# Side-chain replacements in a minibinder against lysozyme

The lysozyme surface covered by this binder combined parts of several helices with glycine-rich loops. It offered acidic side chains, exposed backbone groups and a nonpolar patch of methionine and leucine. The binder was an 83-residue protein with four helices. All structures and binding outcomes described here were computed, not measured.

Target sequence: MNTSQTGINLIKGFEGKRLSAYDDGVGVWTIGYGTIKYPNGVRVKKGDTCNDSQAESYLKNDLVKLESAINRLVKVPLNQNQFDALSSFTYNLGETNLSKSTLLKKLNAKDYKDAADQFLVWNKAGGKVMNGLVRRREAERSLFLK

Starting binder: SEERRREFRRLIALVYRMVRAGASPEELSREAVRIIRRLGFSEDQIERLLEKLVLFFIAVKKTHEDHALRHLGKFARLFLEFQ

Predicted complex (target, then binder):
């Protein structure tokens, strides 16, 4: 499966957008919704710009690897909303966190409702509940249950 | 600003030192907050900055290079642009 426009829009709502390349302080340049390498494999560089359509196209390309990971890790049927929610979750937290999660265990047992609630557990950074993560996990759970 | 860029580099160096030391995300969060709070950010800004920095730390620990660099970029954007 691939991330639908619904999932793309969810990610865009939380990642923010920049149309001019910005430096991460160690010489790695970022553009769009968080792109560091273009679809052709070339790294973003100082002075690069893009438009809204390009930024979204770059995001879609950035999702390919994690989409492959979700398709590999999930052993049960998903509807598109469920896949899109997992894409946003994995984009934010990484595939290793998904692979080790109780969320994935519940999901692979076909406990879809319990899996949905497991999104809400991932609301901390540094042991502290973060409002931004709470809001994102709630949105992801809501999409998963549609 | 030059001060912001120096403190940015200090925070990034802190992350790598604490990864090497085997520190927890909680330990990183406490050390980073002391640096960030002195710079005059609002509490909401501090929370957003800390979120990205801790996610960067976790990604570095798990050797997820692309994931780490994306979180670093988000942190840098917020840190250098916040007033």
């Amino acid at each position: 499966m691939n991330t639908s426009q619904t999932g793309i829009n969810l990610i865009k709502g939380f990642e923010g957008k920049r149309l001019s390349a910005y430096d991460d302080g160690v010489g790695v340049w970022t553009i769009g919704y968080g792109t560091i390498k273009y679809p052709n494999g070339v790294r973003v560089k100082k002075g690069d710009t893009c438009n809204d359509s390009q930024a979204e196209s770059y995001l879609k390309n950035d999702l390919v690897k994690l989409e492959s990971a979700i398709n590999r890790l999930v052993k049960v049927p998903l509807n598109q909303n469920q896949f899109d929610a997992l894409s946003s979750f994995t984009y934010n937290l990484g595939e290793t966190n998904l692979s080790k999660s109780t969320l994935l265990k519940k999901l692979n047992a076909k406990d879809y409702k319990d899996a949905a609630d497991q999104f809400l557990v991932w609301n901390k950074a540094g042991g502290k509940v973060m409002n931004g993560l709470v809001r994102r996990r709630e949105a992801e759970r809501s999409l998963f249950l549609k | 600003s030059e001060e912001r860029r120096r403190e940015f580099r200090r925070l990034i160096a802190l992350v790598y030192r604490m990864v090497r030391a085997g520190a927890s995300p909680e330990e990183l969060s406490r050390e980073a907050v002391r640096i960030i709070r002195r710079l005059g950010f609002s509490e909401d800004q501090i929370e957003r900055l800390l979120e990205k920095l801790v996610l960067f730390f976790i990604a570095v620990k798990k050797t997820h290079e692309d994931h780490a660099l994306r979180h670093l970029g988000k942190f840098a954007r917020l840190f250098l642009e916040f007033q």

At the start, binder helix 4 lay against target residues including Glu15, Asp24 and Tyr91, while helix 3 ran from the target's Met130 and Leu133 to its Thr96 and Asn97. Each step made replacements in the working design, meaning the best variant up to that point.

## Step 1: R70Q and R77V

With R70Q and R77V, predicted affinity fell sharply. In binder helix 4, Arg70 had rested against target Gly34 and Tyr91 and hydrogen-bonded to the Tyr91 backbone. Binder Arg77 had touched target Tyr22 and the like-charged Arg18.

The variant could not be placed reliably on the target. Valine would remove the charge repulsion, but both new side chains were shorter, and lost reach may have outweighed that relief.

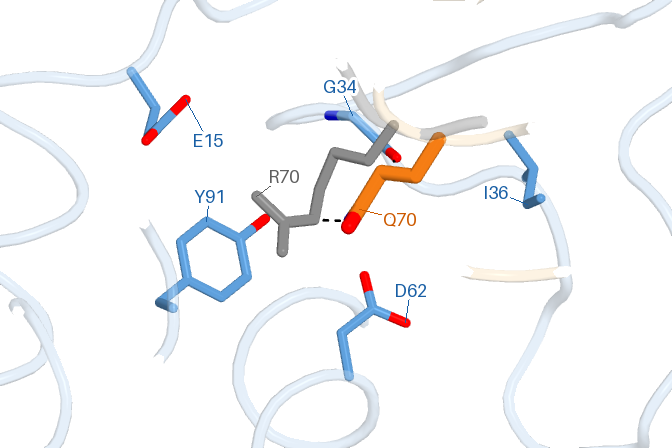
R70Q near target Glu15, Gly34 and Tyr91, with the old side chain gray, the new one orange and target residues blue. Dashes in these pictures mark polar contacts in a single prediction; the description keeps to bonds found in a majority of the models.

## Step 2: E47W and L69V

E47W with L69V made a poorer predicted binder. Glu47, in binder helix 3, had touched target Met130 and Asn131 and hydrogen-bonded to the latter's backbone. Leu69, in binder helix 4, had contacted target Val28 and Ile36.

No dependable model of the complex emerged. Tryptophan may have broken the hydrogen bond, or valine may have fallen short of its nonpolar partners.

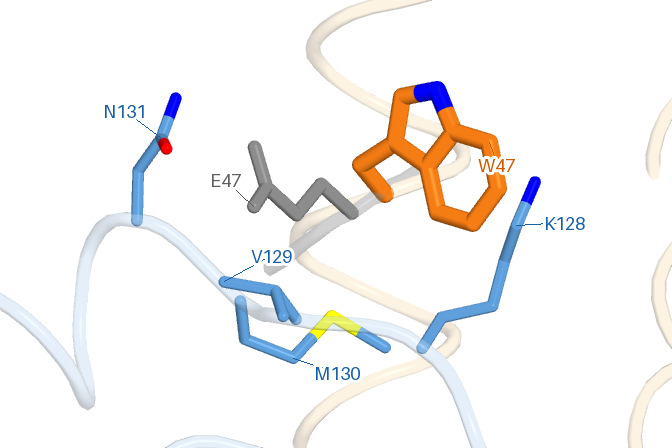
E47W beside target Lys128, Met130 and Asn131.

## Step 3: E26L and R70D

Predicted affinity was far lower after E26L and R70D. Glu26, in binder helix 2, had lain against target Gly126 and Gly127, and the variant's own contacts were uncertain. Aspartate at binder position 70 reversed the charge and could not donate arginine's hydrogen bond to target Tyr91. That was a plausible cause, although E26L may have contributed.

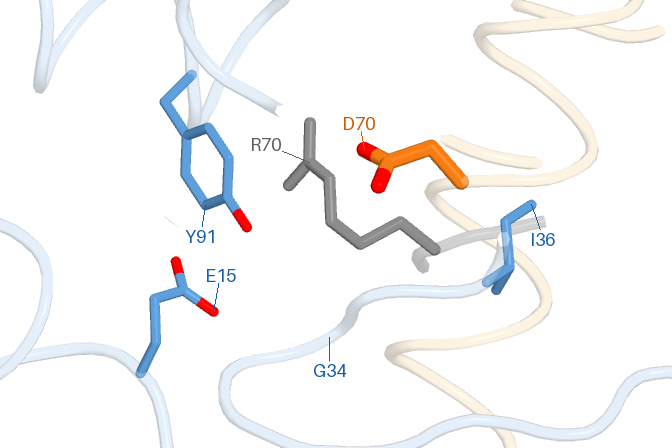
R70D with target Glu15, Gly34, Ile36 and Tyr91.

## Step 4: H67L

H67L produced a far better predicted binder. His67, in binder helix 4, had sat against target Leu93 and Gly94, whereas leucine only grazed the target stretch from Tyr91 to Gly94. Elsewhere, binder His64 switched its hydrogen bond from target Thr96 to Glu95, binder Lys62 and His64 stopped packing against Thr96, and binder Glu51 reached target Met130.

Leucine's own contacts did not explain so large a gain. Removing a partly buried polar ring may have lowered the cost of shedding water, or let neighbouring residues settle differently. This variant became the working design.

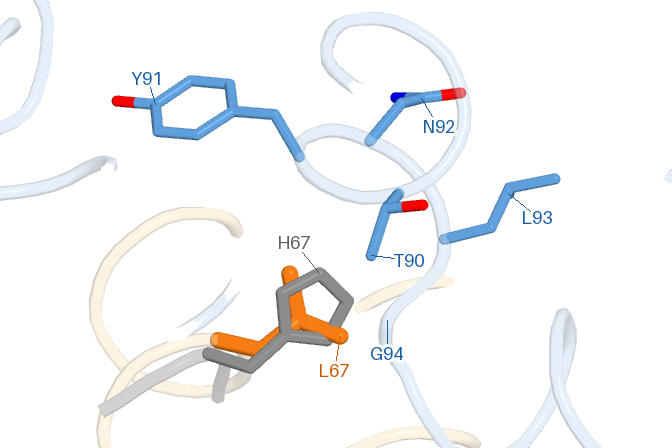
H67L beside target Tyr91, Asn92, Leu93 and Gly94.

## Step 5: E51I and L72R

Adding E51I and L72R raised predicted affinity. In binder helix 3, Ile51 met target Met130 and Leu133 as glutamate had, but without bringing a charge to that nonpolar patch. In binder helix 4, Leu72 had touched target Asp24 and Val26. Arginine gave up Val26 and formed a salt bridge with Asp24.

Binder Lys62 also regained contact with target Thr96 while losing its hydrogen bond to Asn97, and binder Leu69 left target Ile36. Both replacements suited their surroundings, so neither could take sole credit. Both joined H67L in the working design.

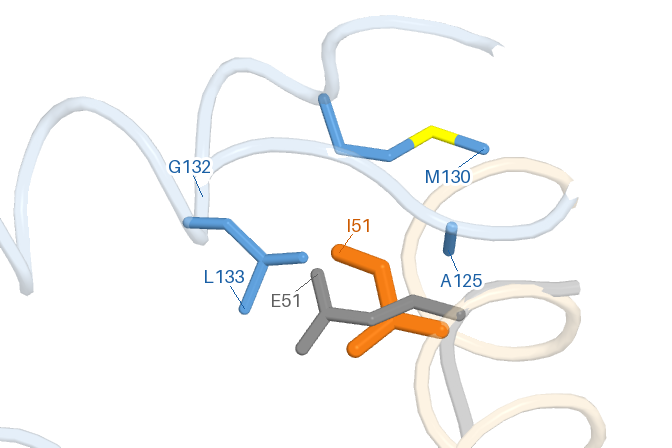
E51I among target Ala125, Met130, Gly132 and Leu133.

## Step 6: K62F

Predicted affinity fell steeply with K62F. Lys62, in binder helix 3, had lain along target Thr96 and Asn97, and phenylalanine kept only Thr96. Farther away, binder Lys74 lost its hydrogen bond to the backbone of target Glu15. New contacts from binder Arg9 to target Val26 and binder Leu69 to target Ile36 did not compensate. These scattered changes suggested a shift in how the whole binder sat, beyond any local effect of the ring.

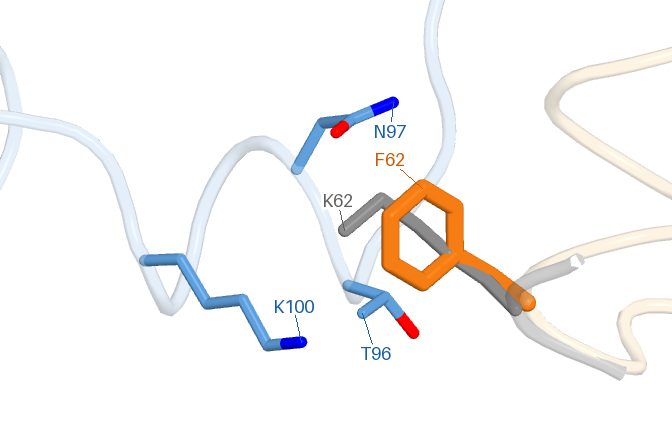
K62F near target Thr96, Asn97 and Lys100.

## Step 7: F8L and K62F

Pairing F8L with K62F gave a far poorer predicted binder than the working design. Phe8, in binder helix 1, had covered target Asp24 and Gly25, and leucine offered less flat surface for that loop. No trustworthy arrangement of the complex was found. Because K62F alone had already caused a large fall, the effect of F8L remained unknown.

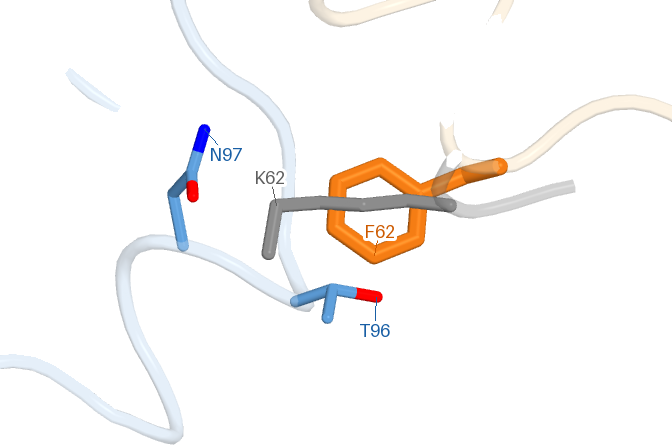
K62F near target Thr96 and Asn97, with the variant laid onto the earlier design's pose.

## Step 8: I51E and K62F

I51E and K62F together left predicted affinity about level with the working design. The restored binder Glu51 still touched target Met130 and Leu133, and binder Phe62 this time contacted both target Thr96 and Asn97. Binder Leu50 lost its contact with target Met130.

The cost of phenylalanine therefore depended on position 51, some turns away along the same helix. The helix may have sat differently with glutamate there, but the contacts did not establish why. Neither replacement was kept.

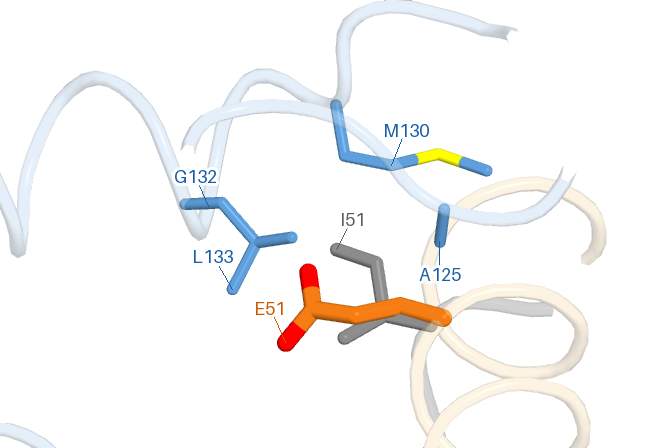
I51E beside target Ala125, Met130, Gly132 and Leu133.

## Step 9: I51L and V54Y

Predicted affinity was lower with I51L and V54Y, both in binder helix 3. Leucine kept target Leu133 but exchanged Met130 for Gly132, and binder Leu50 also lost Met130. Tyrosine touched target Ala125 and Gly126 as valine had, gaining no partner for its extra bulk. Poorer coverage of the methionine was a likely cause, whether it arose from leucine's different branching or from the larger ring.

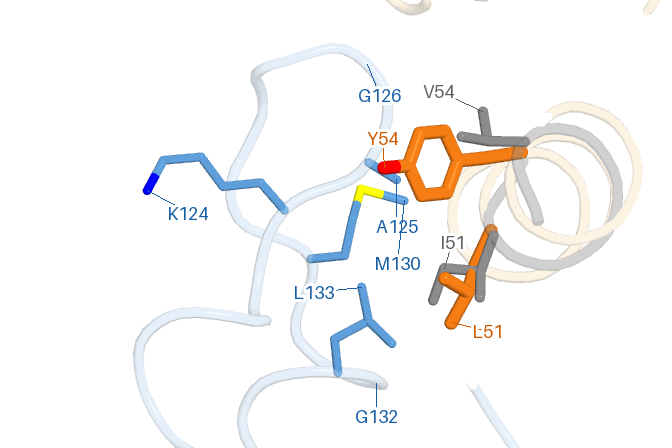
I51L and V54Y with target Ala125, Gly126, Met130, Gly132 and Leu133.

## Step 10: R72V

On its own, R72V lowered predicted affinity. Binder Arg72 had formed a salt bridge with target Asp24, which the short, uncharged valine scarcely reached. Binder Leu69 regained target Ile36, but that was not enough. This single replacement supported the inference that a long, positive side chain was useful opposite the aspartate.

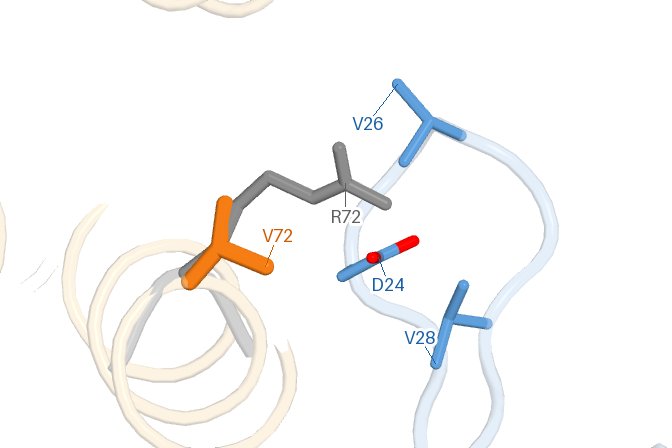
R72V near target Asp24, Val26 and Val28.

## Step 11: K62L and K74H

The variant carrying K62L and K74H was a much poorer predicted binder. Lys74, in binder helix 4, had formed a salt bridge with target Glu15 and hydrogen bonds to the backbones of Glu15 and Tyr33. Histidine, shorter and mostly neutral, was unlikely to reproduce these. Leucine may also have disturbed the contact with target Thr96 and Asn97, but the variant's placement was too uncertain to tell.

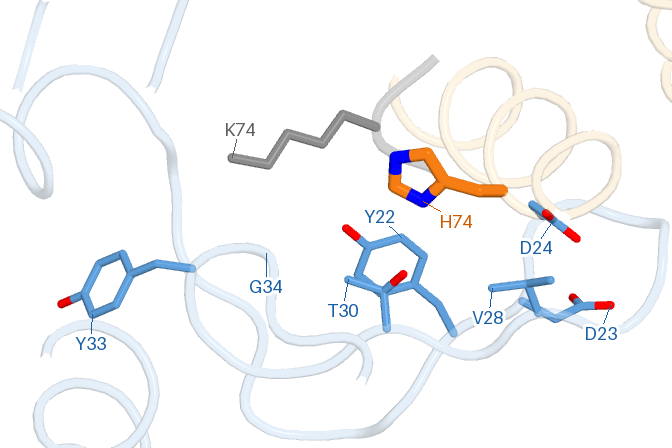
K74H near target Asp24, Thr30 and Tyr33, with the variant laid onto the earlier design's pose.

## Step 12: E47D

Predicted affinity was essentially unchanged by E47D. The shorter binder side chain stayed against target Met130, lost its contact and backbone hydrogen bond with Asn131, and formed a salt bridge with target Lys128. One polar interaction apparently paid for the other. The working design retained Glu47.

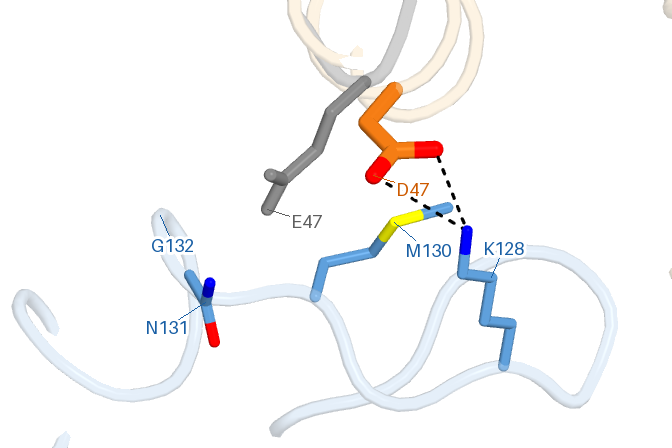
E47D among target Lys128, Met130 and Asn131.

## Step 13: I51L and L55Y

After I51L and L55Y, predicted affinity fell. Binder Leu51 kept target Met130 and Leu133. Leu55, also in binder helix 3, had only brushed target Asn92 and Leu93, while tyrosine pressed against both and against Leu133.

However, binder Glu47 no longer packed against target Asn131, nor binder Leu50 against target Met130. Added bulk or altered branching may have loosened the neighbouring fit, so the new contacts brought no net benefit.

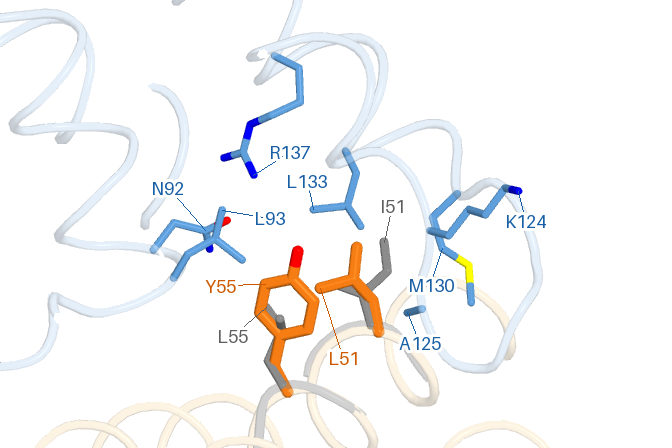
L55Y and I51L with target Asn92, Leu93, Met130 and Leu133.

## Step 14: R72M and K74V

R72M and K74V yielded a poorer predicted binder. Binder Met72 touched target Val26 instead of pairing with Asp24. Binder Val74 made no lasting contact, giving up lysine's bonds to target Glu15 and Tyr33.

Removing these positive charges opposite acidic residues probably caused the fall. Binder Lys52 took up a salt bridge with target Glu15 and binder Leu69 reached target Ile36, which may have limited the damage.

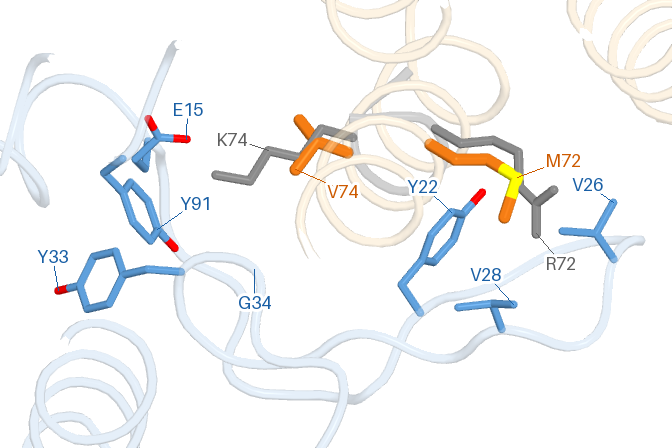
R72M and K74V near target Glu15, Val26 and Tyr33.

## Step 15: E26L and E47V

Predicted affinity was much lower with E26L and E47V. Binder Glu26 had met target Gly126 and Gly127, and binder Glu47 had met target Met130 and Asn131. The variant had no well-defined position on the target. Nonpolar side chains may have been ill suited to exposed backbone near the positive target Lys128, though neither replacement was tested alone.

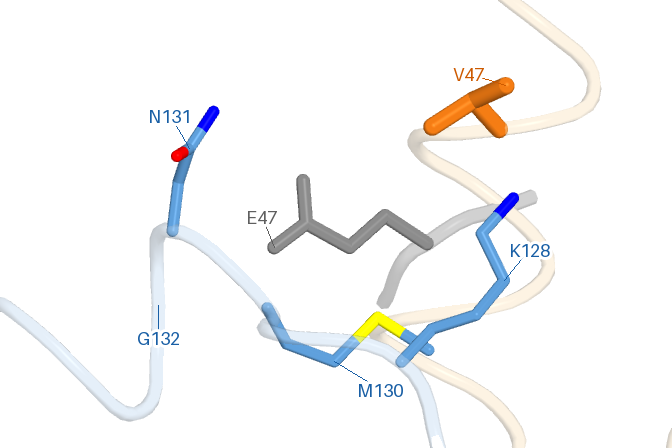
E47V near target Lys128, Met130 and Asn131, with the variant laid onto the earlier design's pose.

## Step 16: R70Y and A76H

R70Y with A76H brought a large fall in predicted affinity. Binder Arg70 had touched target Gly34 and hydrogen-bonded to both the backbone and side chain of target Tyr91. Ala76, also in binder helix 4, had sat against target Asp24.

The new contacts could not be assigned with confidence. A rigid tyrosine may have failed to replace arginine's hydrogen bonds, and histidine may have crowded a space that fitted alanine.

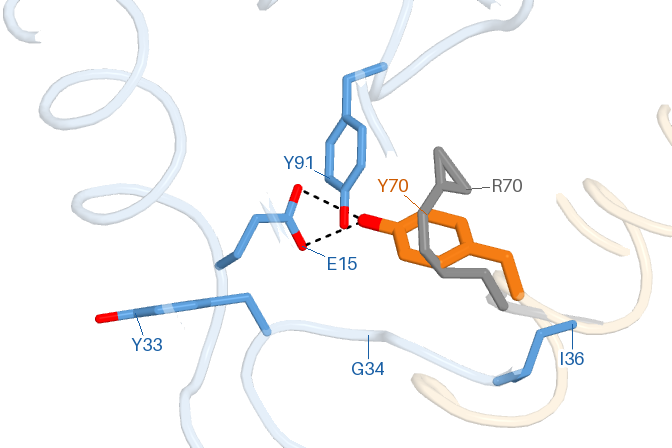
R70Y beside target Glu15, Tyr33, Gly34 and Tyr91.

## The final design

The best design was the one from step 5, carrying E51I, H67L and L72R. It was a far better predicted binder than the start, and its interface was modelled with confidence.

Final sequence: SEERRREFRRLIALVYRMVRAGASPEELSREAVRIIRRLGFSEDQIERLLIKLVLFFIAVKKTHEDLALRHRGKFARLFLEFQ

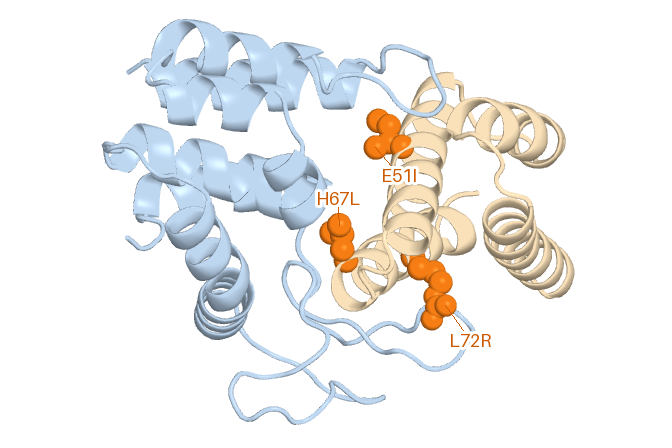
The final complex, with the target pale blue, the binder pale orange and the E51I, H67L and L72R side chains as orange spheres.

## What this target wanted from a binder

The predictions favored long, positive side chains on binder helix 4: Arg72 opposite target Asp24, Lys74 at target Glu15 and Tyr33, and Arg70 bonded to target Tyr91. Every variant that replaced one of these fared worse, although only Arg72 was tested alone. At binder position 67, leucine was strongly favored over histidine despite its light contact.

On binder helix 3, the predictions favored keeping Leu50 and Ile51 over the target's Met130 and Leu133 patch, and a compact Val54 against target Ala125 and Gly126. Either acidic residue served at binder position 47. Lysine was the safer choice at position 62, since phenylalanine was tolerated only alongside Glu51.

On the less certain evidence of paired replacements, the predictions argued against nonpolar residues at binder positions 26 and 47, and against bulky rings at positions 54, 55 and 76.